Engineer: An exposed strand offers backbone groups that water already satisfies, so a binder has to replace those hydrogen bonds and fit the side chains around them. That is the problem on this target, a cupin type-2 domain-containing protein from Bifidobacterium.

The target sequence is: MNTDESQMQVLPDLTNMVSVQPEATVSRTVMHTEGGNVVLFSFDTGQQLSEHTAAMPVFVQVLSGRLLIKGGDDEQEVAPGELVYFPTRLPHAITALEPSVMMLTMITPARARNAIDA

The starting minibinder, of 72 residues, is: GKYIAFIEKFDEDGEVAMFIVITSIDSLEEAIEPYKRSFPDENAKFKVISENFAEVLDKKGNVIATIELRPR

A model of the two together, with the target as the first chain:
Amino acid sequence: MNTDESQMQVLPDLTNMVSVQPEATVSRTVMHTEGGNVVLFSFDTGQQLSEHTAAMPVFVQVLSGRLLIKGGDDEQEVAPGELVYFPTRLPHAITALEPSVMMLTMITPARARNAIDA
Amino acid sequence: GKYIAFIEKFDEDGEVAMFIVITSIDSLEEAIEPYKRSFPDENAKFKVISENFAEVLDKKGNVIATIELRPR
Repeated sequence: MNTDESQMQVLPDLTNMVSVQPEATVSRTVMHTEGGNVVLFSFDTGQQLSEHTAAMPVFVQVLSGRLLIKGGDDEQEVAPGELVYFPTRLPHAITALEPSVMMLTMITPARARNAIDA
Repeated sequence: GKYIAFIEKFDEDGEVAMFIVITSIDSLEEAIEPYKRSFPDENAKFKVISENFAEVLDKKGNVIATIELRPR
């Protein structure tokens, strides 16, 4: 994918950029920028991202479906309209409770603090 | 099935742009349909390297994706 970081980028239909596949998890990086990266995931029911930590702070939104998200010792069911934040050191895991699409936004640390100048 | 399939698709710079993980599968050949469903316009060729590993090639012979099986 050829991205031009000097131009405004628009993704008009995020939820349809990945599709749920039977018994599978799909990941697709949909945006690379100096401010961070955006990755879409689709999950069939019961698919998991096993416990791990991320190298960057991340925000997670559910675009469709419903996820069980574990962060540290806490668990929450997460649905569209809700936002989750994981700092870089927090172990987290995700399980799809139904067919789901999730957007993960990875933040460039120093640049994220100053990104309000838009 | 006995295996997990990992499908990795590369961008122009050789970085992984997309991956598909299938958690229950019996053979490399069964991973071909999920690949084709994800990329229906590619008309890609599949080159089996071993019983657990295949390369996906474009019309020019470039490797554009890999398929790897690992035990569940």

How do they meet?

Analyst: All structures and outcomes here are computed, with no measured affinities behind them. The binder's second strand pairs with a target strand: binder A17, F19 and V21 make backbone hydrogen bonds with target T29, S27 and T25, and binder T23 continues the pairing with target E23. Between them, binder M18, I20 and I22 rest against the target, while R37, on the binder's first helix, reaches target Q21. Each mutant is a change to the running best binder, initially this one.

Engineer: Would you expect I20->D to destabilise the complex?

Analyst: Yes, the complex is likely destabilised. Binder I20, midway along the pairing strand, lies against target V26, and with aspartate the binder has no reliable predicted placement. A charged group is presumably a poor partner for valine, since it sheds water and gets no compensating bond.

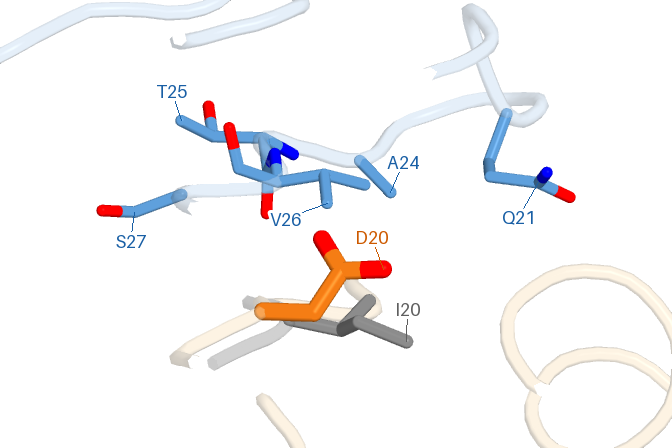
I20->D laid onto the earlier design's pose near target Q21 and A24 to S27, with the old side chain gray, the new one orange and target residues blue. The close-ups each come from a single predicted structure, whose polar contacts are dashed; the description keeps to bonds found in a majority of the models.

Engineer: Where does the V21->S mutant land relative to the running best?

Analyst: On par in the predictions, so V21 stays. Serine keeps the backbone bond to target T25, which needs no particular side chain. Binder F19 loses its packing against target S27, at no evident cost.

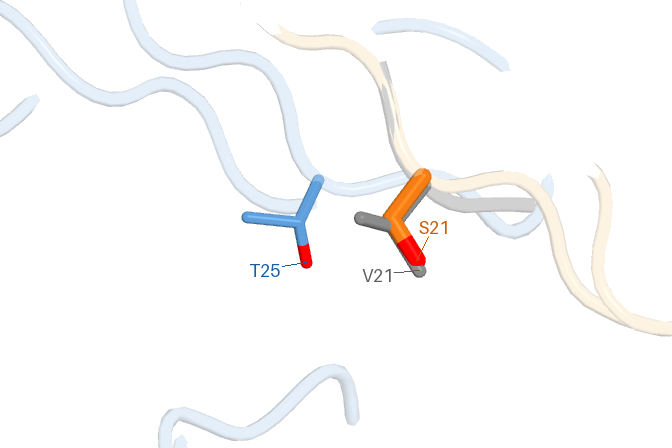
V21->S beside target T25.

Engineer: Is the E12->F mutant a tighter or a looser binder?

Analyst: Neither; predicted affinity is about the same, and E12 stays. This binder loop residue only grazes target M1, and phenylalanine finds no lasting contact. The ring seems to have nothing to settle against.

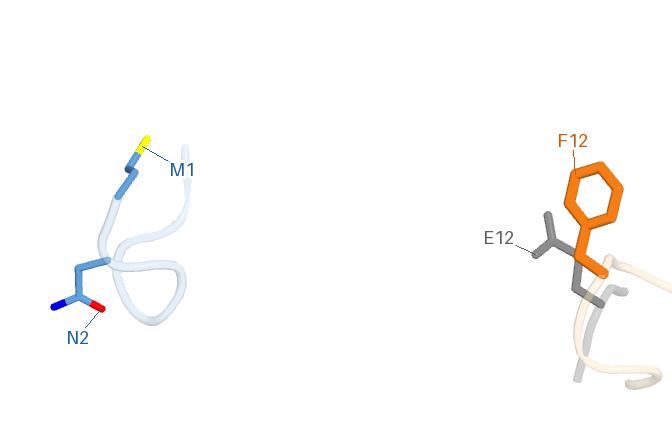
E12->F with target M1 and N2.

Engineer: I22->L would impair recognition of the target. True?

Analyst: True, recognition is predicted to suffer. Binder I22, at the end of the pairing strand, sits against target A24, while the leucine mutant cannot be placed with confidence. Both residues are hydrophobic and equal in size, so shape may matter, though the contacts do not show how.

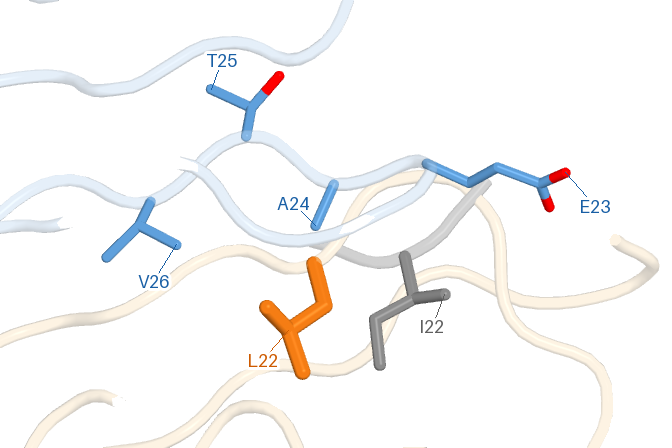
I22->L near target E23, A24, T25 and V26.

Engineer: Would E12->I make the complex less stable?

Analyst: No, stability likely stays the same, and the change is not kept. The faint touch on target M1 goes, and nothing steady replaces it. As with phenylalanine, hydrophobic surface on this loop appears to add little.

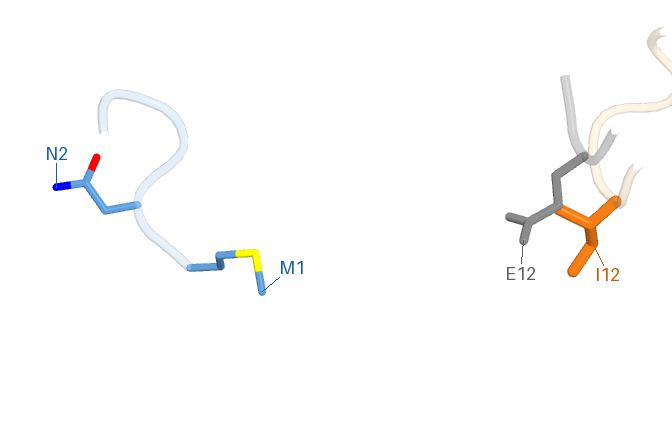
E12->I with target M1 and N2.

Engineer: How does A17->F rank against the running best?

Analyst: Above it, by prediction, and F17 is carried forward. Both residues make the backbone bond to target T29, and binder F19 comes off target S27, so the contacts do not explain the gain. Phenylalanine generally suits strands better than alanine and offers more surface, either of which could help.

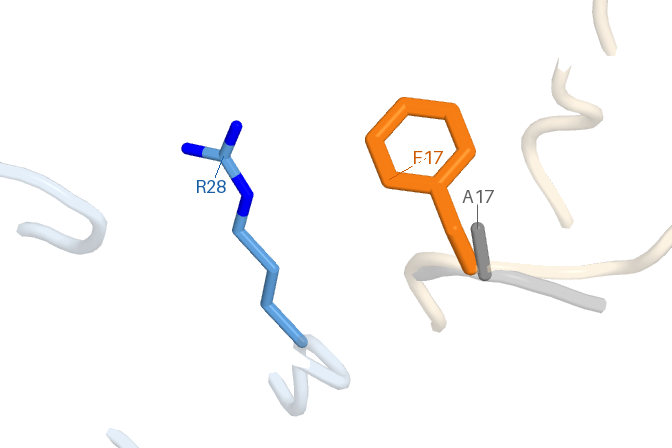
A17->F beside target R28.

Engineer: Does I22->F tighten or loosen binding?

Analyst: Neither; computed affinity roughly matches the running best, which keeps I22. That isoleucine now only brushes target E23 and A24. Phenylalanine packs against A24, and binder F19 regains target S27, but the added contact brings no clear benefit.

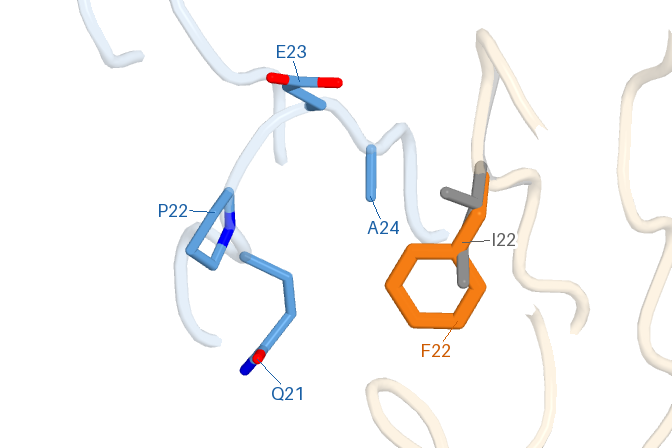
I22->F near target Q21, P22, E23 and A24.

Engineer: Is it true that T23->P would impair recognition?

Analyst: Not true; modelled recognition stays steady, and T23 remains. From the loop after the strand, binder T23 hydrogen bonds to the backbone of target E23 and to target Q47. Proline, with no amide hydrogen or hydroxyl, gives up those bonds and leans on Q47. That packing, or a stiffer loop, may offset the loss.

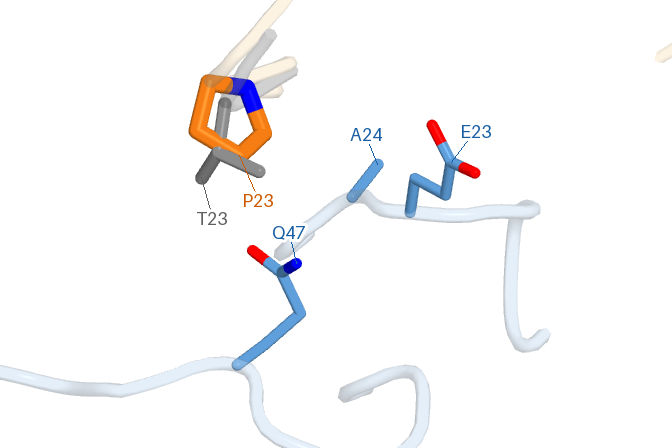
T23->P with target E23, A24 and Q47.

Engineer: Would you expect V21->Y to destabilise the complex?

Analyst: Yes, it likely does, so valine stays. The backbone bond to target T25 survives, leaving the contacts with no explanation. Since small serine is tolerated at this strand position, tyrosine may simply be too bulky.

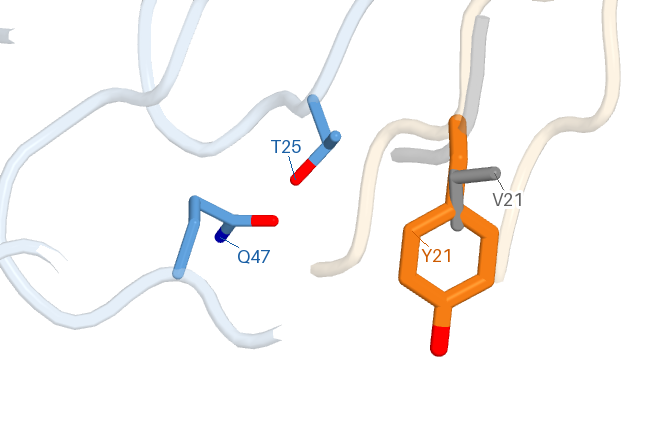
V21->Y near target T25 and Q47.

Engineer: Where does the M18->W mutant land?

Analyst: Level with the running best in the predictions, so M18 is retained. Methionine reaches from the strand to both target V26 and R28, whereas tryptophan lies against R28 alone. A broad ring is a good partner for arginine, which may make up for leaving the valine.

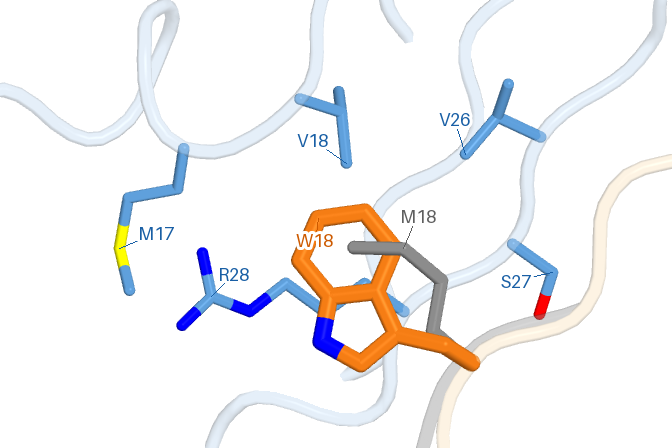
M18->W among target M17, V18, V26, S27 and R28.

Engineer: Is the I22->E mutant tighter or looser than the running best?

Analyst: Looser, as modelled. Glutamate packs against target A24, where isoleucine only skims E23 and A24, so more contact is not enough. Phenylalanine reaches the same alanine without penalty, suggesting that the trouble is a negative charge beside a methyl group and near target E23.

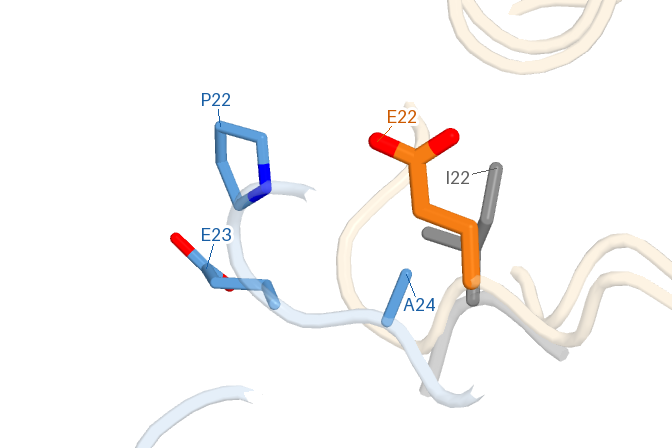
I22->E near target P22, E23 and A24.

Engineer: F17->D would impair recognition. True?

Analyst: True, predicted recognition is impaired, and F17 stays. The backbone bond to target T29 holds, and binder F19 even regains its contact with target S27. Aspartate forms no salt bridge with nearby target R28. Losing the ring, or introducing a poor strand former, is a plausible cause.

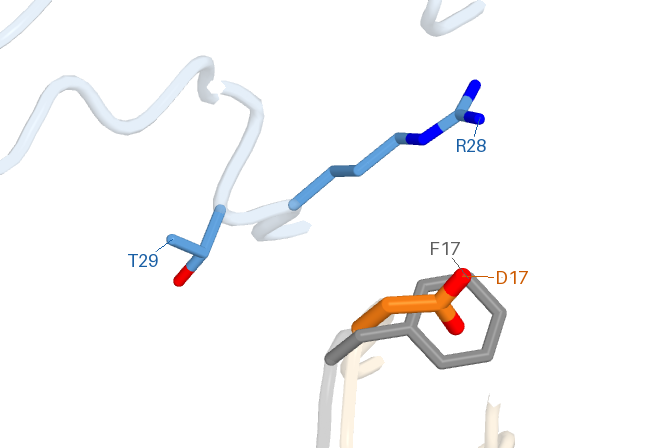
F17->D beside target R28 and T29.

Engineer: Should F19->L destabilise the complex?

Analyst: No, the complex is likely stabilised, and L19 joins the running best. Before and after, this strand position makes a backbone bond with target S27, so the contacts leave the gain unexplained. The smaller hydrophobic side chain may be easier to accommodate.

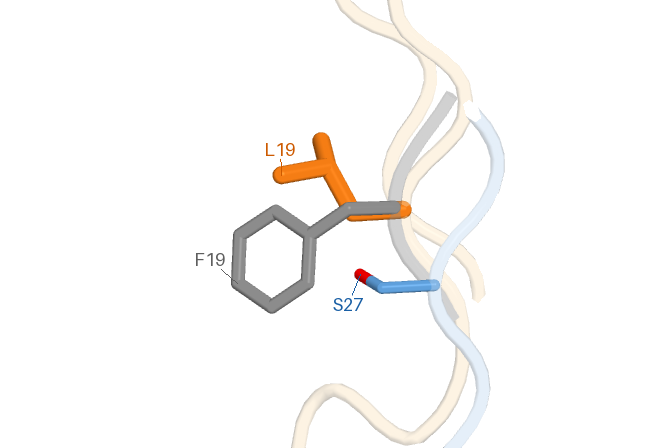
F19->L beside target S27.

Engineer: Where does S38->I fall relative to the running best?

Analyst: Above it in the predictions, so I38 is kept. On the binder's first helix, S38 hydrogen bonds to target Q21. Isoleucine packs against that glutamine instead, and binder R37 gains a hydrogen bond to it. The pair plausibly suits both parts of glutamine, with isoleucine covering its carbon stem and arginine meeting its polar end.

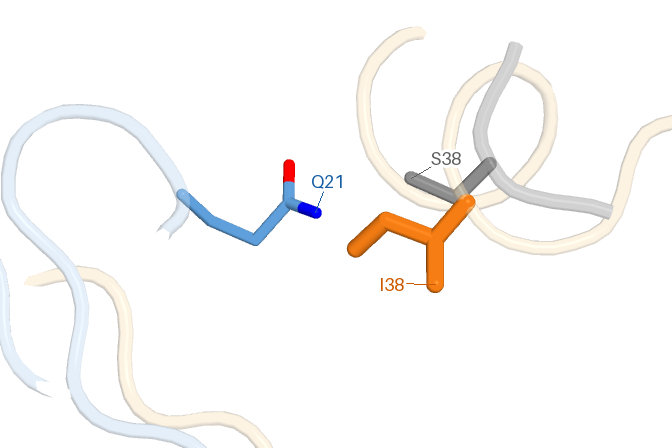
S38->I beside target Q21.

Engineer: Does I20->N give a tighter or a looser binder?

Analyst: Far looser, by prediction, and I20 stays. Where isoleucine covers target V26, asparagine leaves the binder without a dependable bound arrangement. Asparagine is neutral, so charge alone cannot account for both this and the aspartate result. The likelier shared cause is the loss of a hydrophobic, strand-favoring side chain.

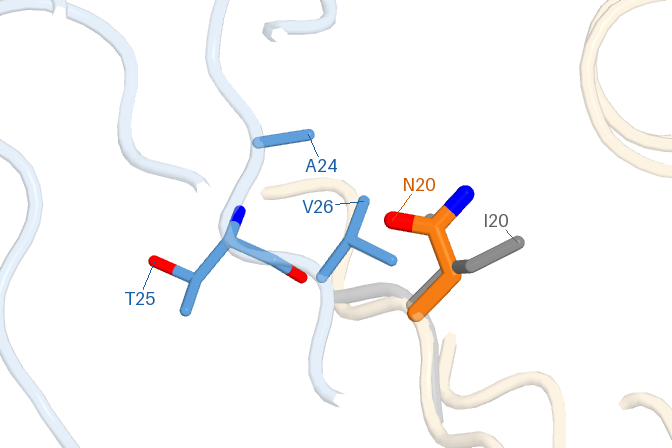
I20->N near target A24, T25 and V26.

Engineer: Is it true that P34->R would impair recognition?

Analyst: Not true; recognition is expected to improve, and R34 is carried forward. Binder P34, in the first helix, has no persistent target contact. Arginine lies against target P22 and hydrogen bonds to its backbone, while binder R37 loses its bond to target Q21. The long side chain probably helps by reaching this target loop, though removing proline from the helix may also contribute.

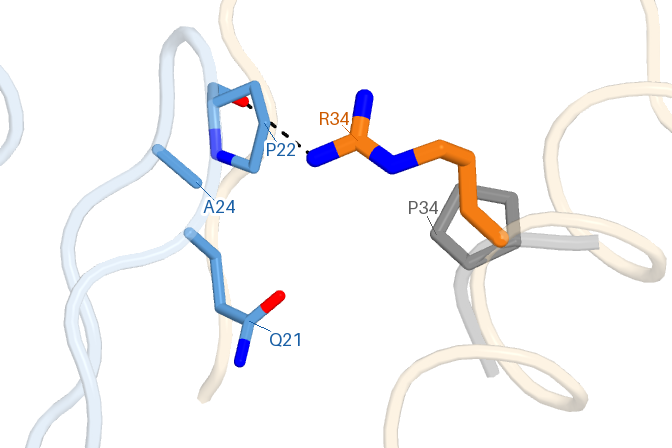
P34->R near target Q21, P22 and A24.

Engineer: Which design ranks highest overall?

Analyst: The one carrying A17->F, F19->L, P34->R and S38->I. It ranks far above the start in the predictions, and its interface is modelled with confidence.

Its sequence is: GKYIAFIEKFDEDGEVFMLIVITSIDSLEEAIERYKRIFPDENAKFKVISENFAEVLDKKGNVIATIELRPR

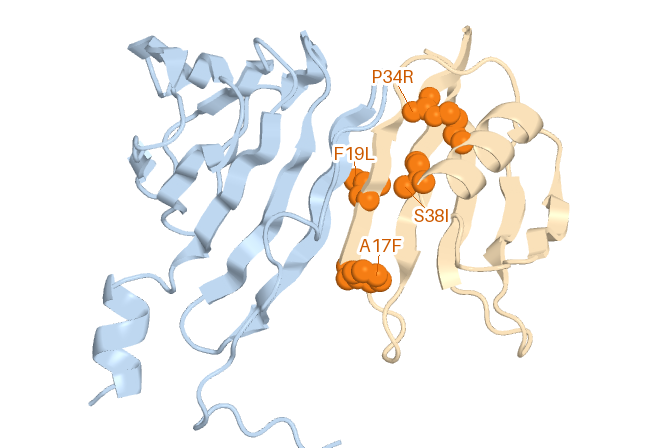
The whole final complex, with the target pale blue, the binder pale orange and the side chains that differ from the start as orange spheres.

Engineer: So what does this target want from a binder?

Analyst: The predictions favor a paired strand, with binder positions 17, 19, 21 and 23 bonding to the backbones of target T29, S27, T25 and E23. Along it they favor hydrophobic I20 over target V26, leucine at 19, and F17 and M18, which both rest against target R28 in the final complex. From the helix, they favor a long hydrogen bond donor, R34, at target P22 and a hydrophobic I38 against target Q21.

They argue against aspartate or asparagine at binder position 20, aspartate at 17 and bulky tyrosine at 21. Position 22 accepts isoleucine or phenylalanine but fares worse with glutamate or leucine, so hydrophobic residues are not interchangeable there. Tryptophan at 18, serine at 21, proline at 23 and hydrophobic residues at 12 are tolerated without gain. Overall, the predictions favor keeping the strand paired and target V26 covered, with helix side chains that reach the neighbouring target loop.